# Fitting an antibody to the helices of ribosomal protein L29

A surface that mixes positive charges with greasy side chains poses a double problem. A binder has to cover the nonpolar patches without stranding a charge away from water or a partner. This helical site on 50S ribosomal protein L29 from Silvanigrellales was such a surface, with lysines and arginines scattered among leucines and aromatic rings.

Target sequence: MSKLEILKKRKEEIENTLNNLQKLFDARNAFLANYERLAFERVIKKKRTLLNVSNNKRVNFMRRLTKSSDMEMKKSRLCIFYLNSRKLHLIKTLDDIKAELDILQTTGNNFVPNE

The starting binder was an antibody Fv: VH: QVQLQQSGAELVKPGASVKLSCKASGYTFPFDYIYWVKQRPGQGLEWIGEINLNSGTTNFNEKFKSKATLTVDKSSSTAYMQLSSLTSEDSAVYYCTRQNDELYWGQGTLVTVSA VL: DIQMTQSPASLSVSVGETVTITCRASENIDNFLAWYQQKQGKSPQLLVYAASKLMDGVPSRFSGSGSGTQYSLKINSLQSEDFGSYYCQHFFSLPTTFGGGTKLEIK

Here is the predicted structure of the unmutated complex.
Amino acid sequence: MSKLEILKKRKEEIENTLNNLQKLFDARNAFLANYERLAFERVIKKKRTLLNVSNNKRVNFMRRLTKSSDMEMKKSRLCIFYLNSRKLHLIKTLDDIKAELDILQTTGNNFVPNE
Amino acid sequence: QVQLQQSGAELVKPGASVKLSCKASGYTFPFDYIYWVKQRPGQGLEWIGEINLNSGTTNFNEKFKSKATLTVDKSSSTAYMQLSSLTSEDSAVYYCTRQNDELYWGQGTLVTVSA
Amino acid sequence: DIQMTQSPASLSVSVGETVTITCRASENIDNFLAWYQQKQGKSPQLLVYAASKLMDGVPSRFSGSGSGTQYSLKINSLQSEDFGSYYCQHFFSLPTTFGGGTKLEIK
């Protein structure tokens, strides 16, 4: 298999991987956005239920909701950090392959000199 | 809880090979990579490379590309690292770690290369 | 490859003091940086990711900061359990290299 054919095959594999990674990335971001919306709605519902309770009880209840929501969001943010890093690595590898393909196509397709 | 169980300590002679294992337990995550990290006594950490538990796709630090071979057994969710042509420079603790929304490190495997 | 230069290599301090550990990257790493703590004979543990985000359960006396090529881990009011080794690692490109480490010892 020629160097050109190897690079074209690797380019295709990386492009397919990026597409699948993007789907997972989108799913995690959608989860986070929906979780934040649902957390806000739970706060609104509980606030209406707590209309007749003391200010201290409302503050403590809101703290518990915020703490639980914060923990779930921290897990999602860590996952997104690693997915972003993975996406970045694949994009950089793809760019390098494209640049090498451009060189091969500009200088001729037979052979890149050893020098 | 997702946990990583590494194989036991190895005492080997120069020029031999050794195969280390890292068994992942818990759920399967798409783009689930196992990193391998080397730590010599009193030294820092070096990233060796990675393998995707699902696809078997690998990426290496160029420094370790001729030293380390990474494989995976999908049915047991076990990653393997084979170190070849061992020298005293290969005496180290080797860690595996899992990149996902819960970061775990294995307990480490001590490899001692001694004549 | 991106080189991570970590300083100081070691530091001798007393409980209650404030410590700053720095990492310099040879290129911009755009906050793709993590900080680890390693206790003697134990695996490294993630403290901070994305330069400034604390892992769940990490005490608030730890903080990460920086951007571009310059990053820091700060520990306010050191506790006895904070002694050990600290490492940074970038995740901007492959290989994802570590800093040389900082050994934090009791004075």

All structures and effects here came from computational prediction, and none was measured. Residues are numbered sequentially along each chain, without an antibody numbering scheme. Each candidate was built on and compared with the parent, meaning the best design up to that point.

## Light-chain S93L

Ser93, in CDR-L3, grazed the target's His89 and Lys92. Given S93L, the candidate was expected to fall far short of the parent in binding. No reliable bound structure emerged, possibly because leucine was too bulky for this spot.

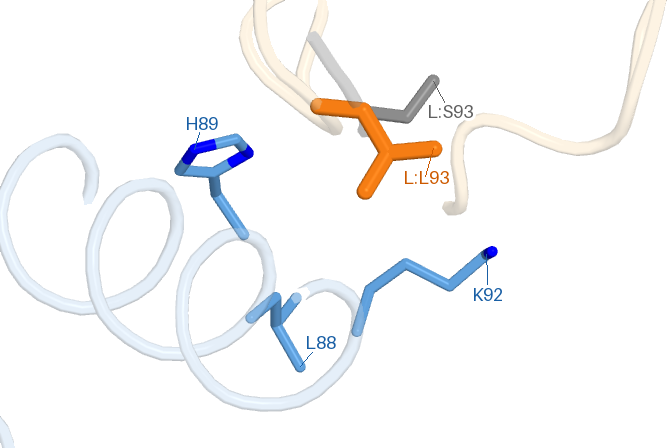
Light-chain S93L near target Leu88, His89 and Lys92, with the old side chain in gray, the new one in orange and target residues in blue. Each close-up shows one of several predicted models, with close polar atoms joined by dashes; the text goes by what most predictions agree on, which may be fewer bonds.

## Heavy-chain L103I

Leu103, in CDR-H3, made only glancing contact with the target's Tyr82. Predicted affinity after L103I was about the same, and the parent was kept. Isoleucine rested against target Leu78 as well as Tyr82, but the extra nonpolar contact brought no evident benefit.

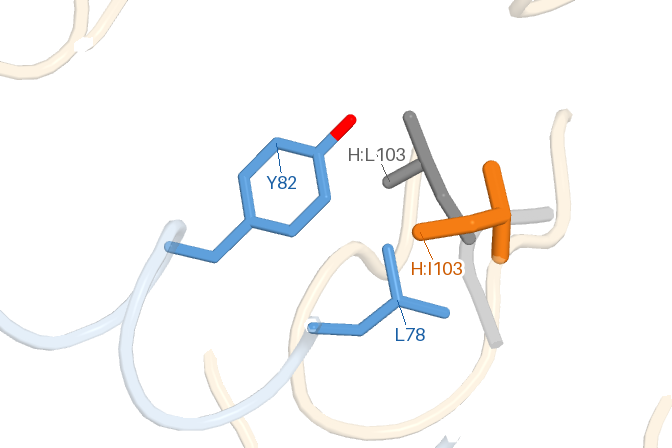
Heavy-chain L103I beside target Leu78 and Tyr82.

## Heavy-chain E50Y

Glu50, in CDR-H2, formed a salt bridge with the target's Arg86. Applied to the parent, E50Y strongly disfavored binding in the prediction. The complex could not be modelled with confidence. Tyrosine can stack against arginine, but it lacks the negative charge that probably mattered here.

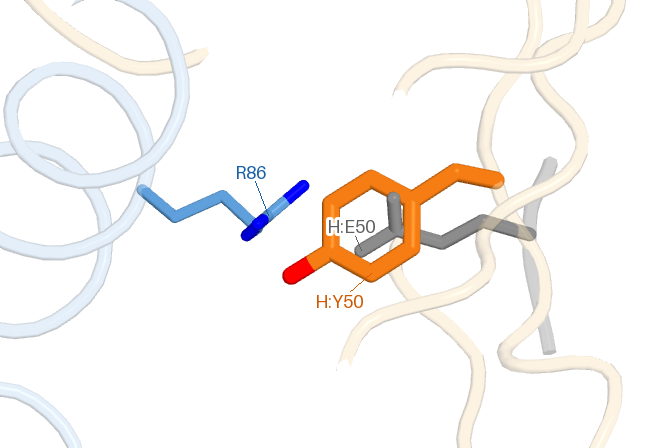
Heavy-chain E50Y beside target Arg86.

## Heavy-chain E102Y

Glu102, in CDR-H3, lay against the target's Lys75 and paired with its charge. The E102Y substitution greatly loosened predicted binding. No dependable pose remained, suggesting that a ring could not stand in for the salt bridge.

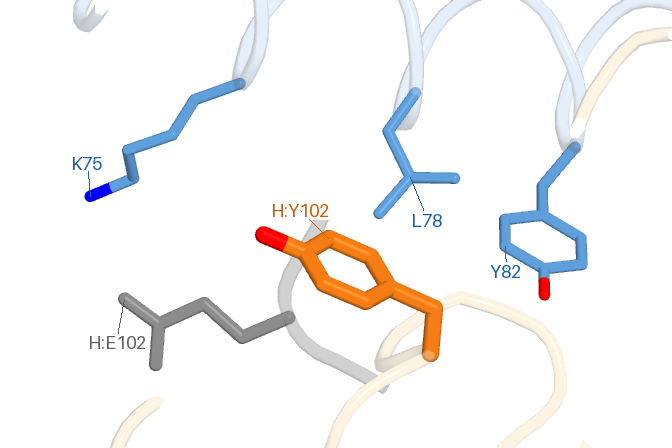
Heavy-chain E102Y laid onto the parent's pose, with target Lys75, Leu78 and Tyr82.

## Heavy-chain N59D

Asn59, in CDR-H2, brushed the target's Arg86. With the parent as baseline, N59D sharply lowered predicted affinity. The candidate had no convincing pose, and the contacts did not explain why, since an acid near arginine would ordinarily look attractive.

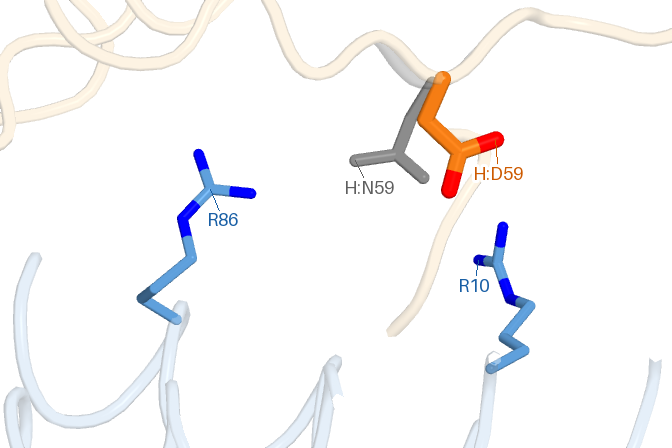
Heavy-chain N59D laid onto the parent's pose, with target Arg10 and Arg86.

## Light-chain F32V

Phe32, in CDR-L1, covered the target's Asn84, Ser85 and Leu88. Following F32V, the modelled complex showed severely impaired binding. Its arrangement was uncertain, but valine was probably too short to span the surface that the ring had covered.

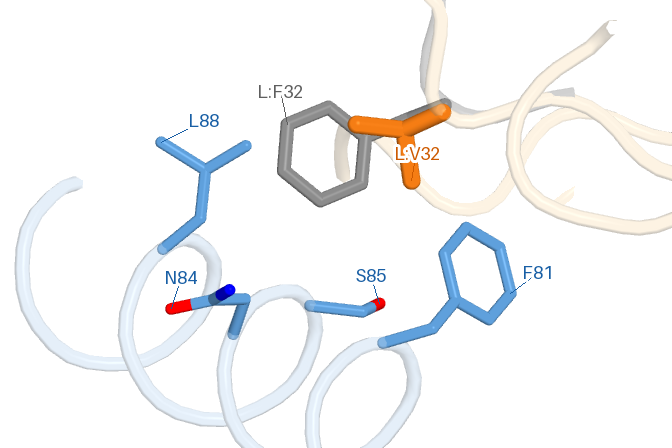
Light-chain F32V laid onto the parent's pose, with target Phe81, Asn84, Ser85 and Leu88.

## Light-chain Y49N

Tyr49, a framework residue, nestled against the target's Arg77, Leu78 and Phe81. With Y49N, the candidate was expected to bind far more weakly than the parent. It found no trustworthy pose, plausibly because a small amide could not replace a ring on this largely nonpolar patch.

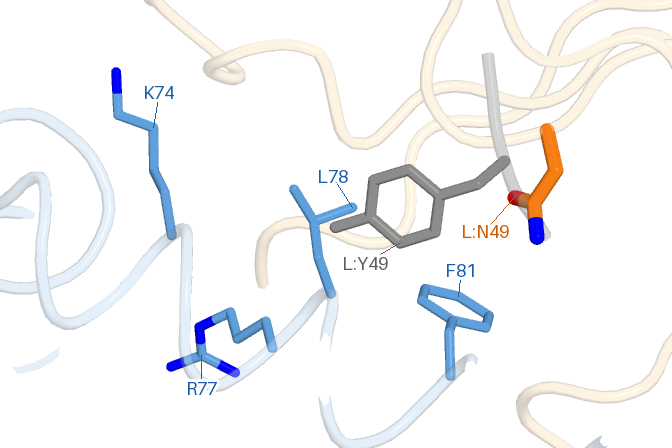
Light-chain Y49N among target Lys74, Arg77, Leu78 and Phe81.

## Heavy-chain L103S

This substitution returned to Leu103 and its faint contact with the target's Tyr82. Predicted affinity decreased steeply after L103S. The binder could not be placed reliably. So slight a contact hardly explained the loss, though serine may have been too small to fill the space or support the loop.

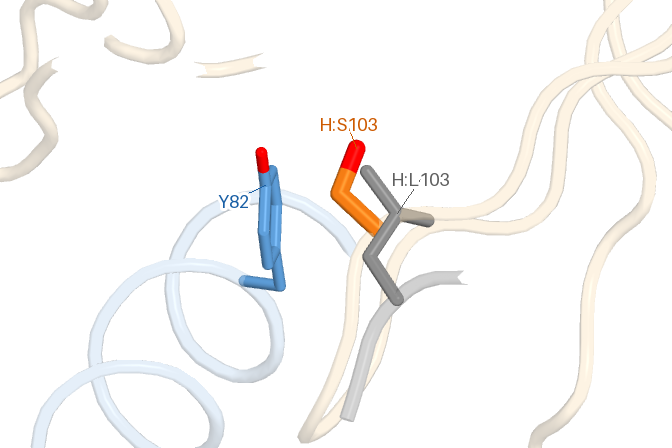
Heavy-chain L103S beside target Tyr82.

## Light-chain K53E

Lys53, in CDR-L2, had no lasting contact with the target. Applied to the parent, K53E was predicted to favor binding, and this candidate became the new parent. Glutamate just reached the target's Arg77. Reversing the charge likely turned repulsion from this basic stretch into attraction.

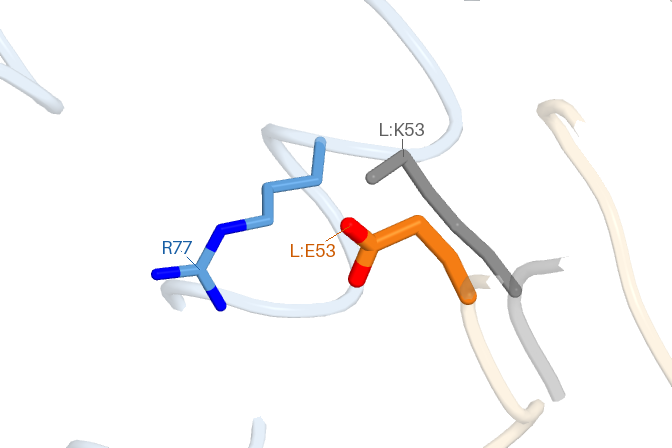
Light-chain K53E beside target Arg77.

## Heavy-chain E50L

Glu50, the salt-bridge partner of target Arg86, was now replaced with leucine. In the parent carrying light-chain K53E, E50L was computed to loosen binding drastically. Again no credible pose appeared. An aromatic and an aliphatic replacement had fared alike, pointing to the lost charge as the common cause.

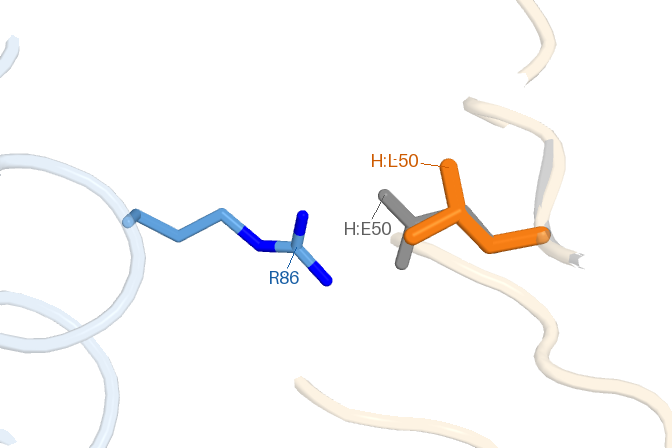
Heavy-chain E50L laid onto the parent's pose, with target Arg86.

## Light-chain F92M/S93E

In CDR-L3, Phe92 leaned on the target's Leu88, while Ser93 skimmed target His89 and Lys92. Together, F92M/S93E lowered predicted affinity far below the parent's. No clear pose resulted. Either the lost ring or the larger side chain at position 93 could have been responsible.

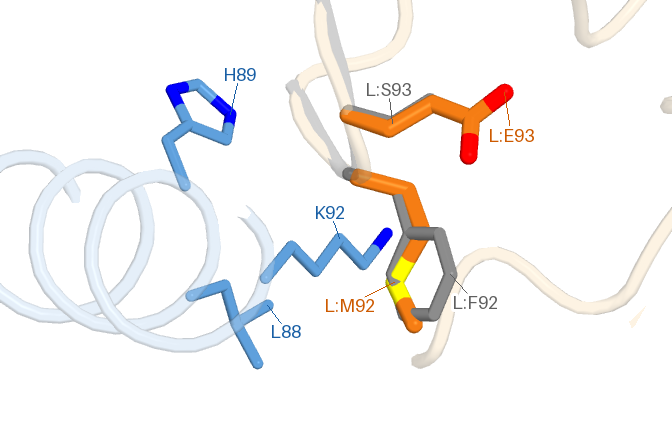
Light-chain F92M/S93E laid onto the parent's pose, with target Leu88, His89 and Lys92.

## Heavy-chain Y33L with light-chain F91G

Heavy-chain Tyr33 lay against the target's Arg86. Light-chain Phe91 packed with target Phe81 and Tyr82 and made backbone hydrogen bonds to Ser85 and His89. Following Y33L/F91G, the complex showed impaired binding in the prediction, and the parent stayed.

The binder shifted position. Heavy-chain Leu33 met target Ser85 and His89, and light-chain Gly91 made a backbone hydrogen bond to target Asn84. Heavy-chain Phe31 left target Thr17, Asn20 and Leu21 for Arg86, His89 and Leu90. Removing two rings may have let the antibody slide, though neither substitution was tested alone.

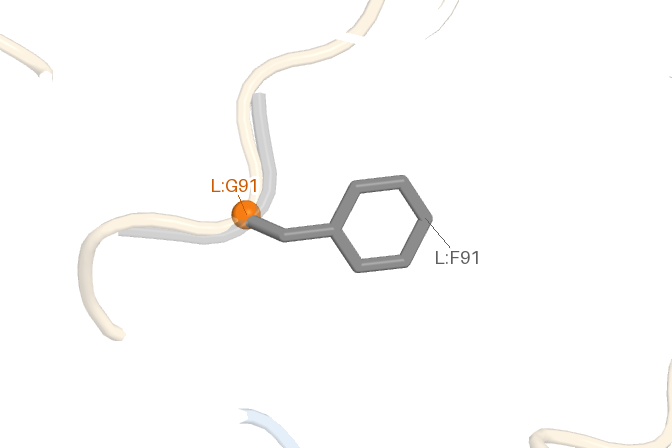
Light-chain F91G, with the parent laid onto the new pose and no target residue close enough to be drawn.

## Heavy-chain L103N with light-chain D30G

In the current parent, heavy-chain Leu103 packed against the target's Tyr82, while light-chain Asp30, in CDR-L1, had no steady target contact. Given L103N/D30G, the candidate was expected to surpass the parent in binding, and both substitutions were carried forward.

Asn103 hydrogen-bonded to target Tyr82, while Gly30 stayed out of steady contact. Heavy-chain Asp101 gained contact with target Lys75, but heavy-chain Gln99 lost its hydrogen bond to target Arg86, and light-chain Phe32 lost touch with target Phe81. Unlike serine, asparagine keeps roughly leucine's shape, so it may have filled the space while adding a polar bond. The gain could also have come from the glycine.

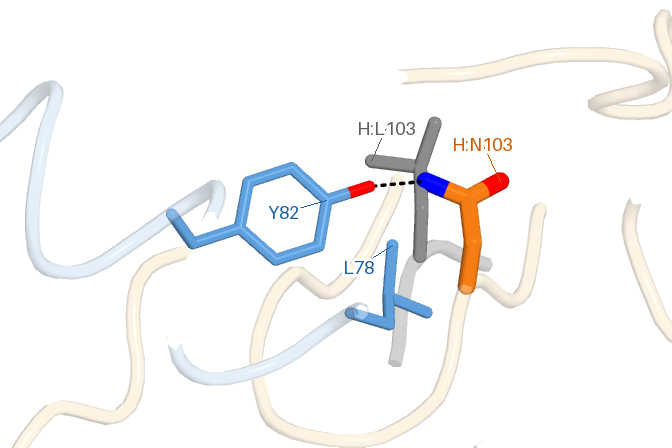
Heavy-chain L103N beside target Leu78 and Tyr82.

## Light-chain F91Y

Phe91 held its ring against the target's Phe81 and Tyr82, with backbone hydrogen bonds to target Ser85 and His89. Predicted affinity decreased markedly after F91Y. No well-defined complex emerged. Tyrosine adds only a hydroxyl, so the site may have had neither room nor a polar partner for it.

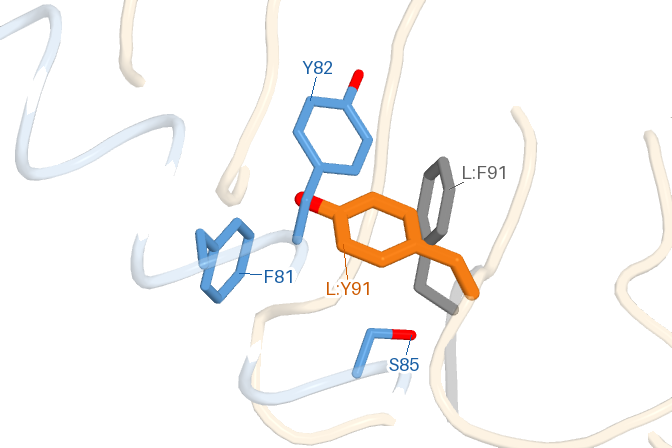
Light-chain F91Y among target Phe81, Tyr82 and Ser85.

## Light-chain Y49W

Tyr49 still sat on the target's Arg77, Leu78 and Phe81. Applied to the parent, Y49W was predicted to disfavor binding and was not kept. Tryptophan touched the same residues, and light-chain Phe32 regained target Phe81, but light-chain Asp56 lost contact with target Lys74. With the asparagine result, this suggested a patch that suited a ring of tyrosine's size.

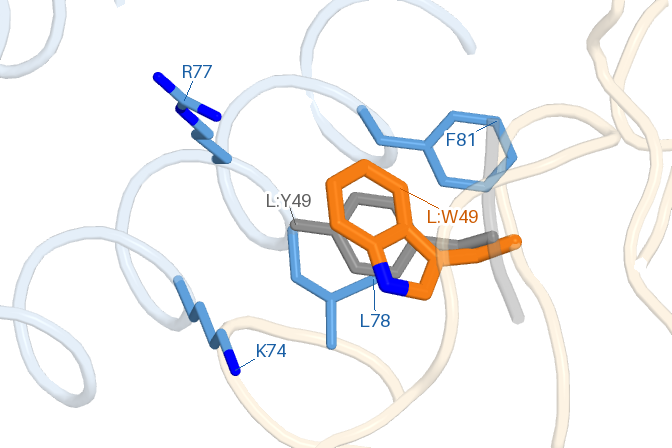
Light-chain Y49W among target Lys74, Arg77, Leu78 and Phe81.

## Light-chain S93A

Ser93 now touched only the target's His89, and lightly. The S93A substitution roughly preserved predicted binding, so the parent was retained. Alanine made the same faint contact. The hydroxyl seemed dispensable, and small size was probably what counted.

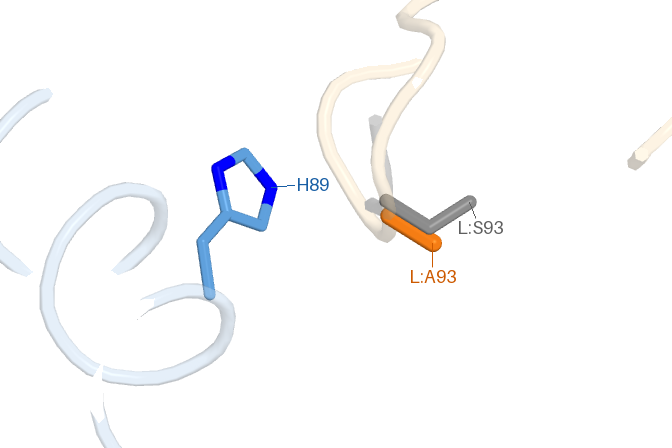
Light-chain S93A beside target His89.

## The resulting design

The best design carried heavy-chain L103N and light-chain D30G/K53E: VH: QVQLQQSGAELVKPGASVKLSCKASGYTFPFDYIYWVKQRPGQGLEWIGEINLNSGTTNFNEKFKSKATLTVDKSSSTAYMQLSSLTSEDSAVYYCTRQNDENYWGQGTLVTVSA VL: DIQMTQSPASLSVSVGETVTITCRASENIGNFLAWYQQKQGKSPQLLVYAASELMDGVPSRFSGSGSGTQYSLKINSLQSEDFGSYYCQHFFSLPTTFGGGTKLEIK

It was predicted to bind far better than the starting antibody, although confidence in its interface was only moderate. In this model, light-chain Glu53 formed a salt bridge with target Arg77.

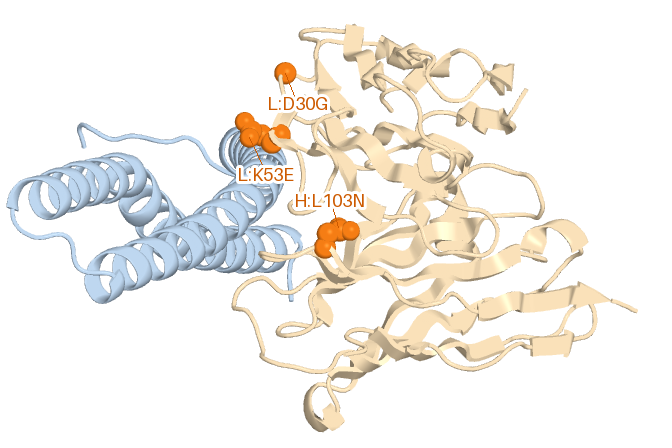
The whole final complex, with the target in pale blue, the binder in pale orange and side chains that differ from the start as orange spheres.

## What this target wants from a binder

The predictions favored acids facing the target's basic residues: heavy-chain Glu50 at Arg86, heavy-chain Glu102 at Lys75 and light-chain Glu53 at Arg77. Light-chain Asp56 also paired with target Lys74, though it was never varied. Placement mattered, since an acid at heavy-chain position 59 was strongly disfavored.

They also favored well-fitted rings along the helix around target Phe81, namely light-chain Phe32, Tyr49 and Phe91. Light-chain Phe92 and heavy-chain Tyr33 added packing but were changed only in pairs. Heavy-chain Phe29 and Phe31, both untested, covered a nonpolar patch around target Leu24.

Heavy-chain position 103 appeared to need a medium-sized side chain near target Tyr82: leucine, isoleucine or, alongside light-chain D30G, asparagine. Light-chain position 93 suited serine or alanine. The predictions argued against adding bulk there, shrinking heavy-chain position 103 to serine, trading salt bridges for uncharged side chains, or resizing the central rings, even by a single hydroxyl.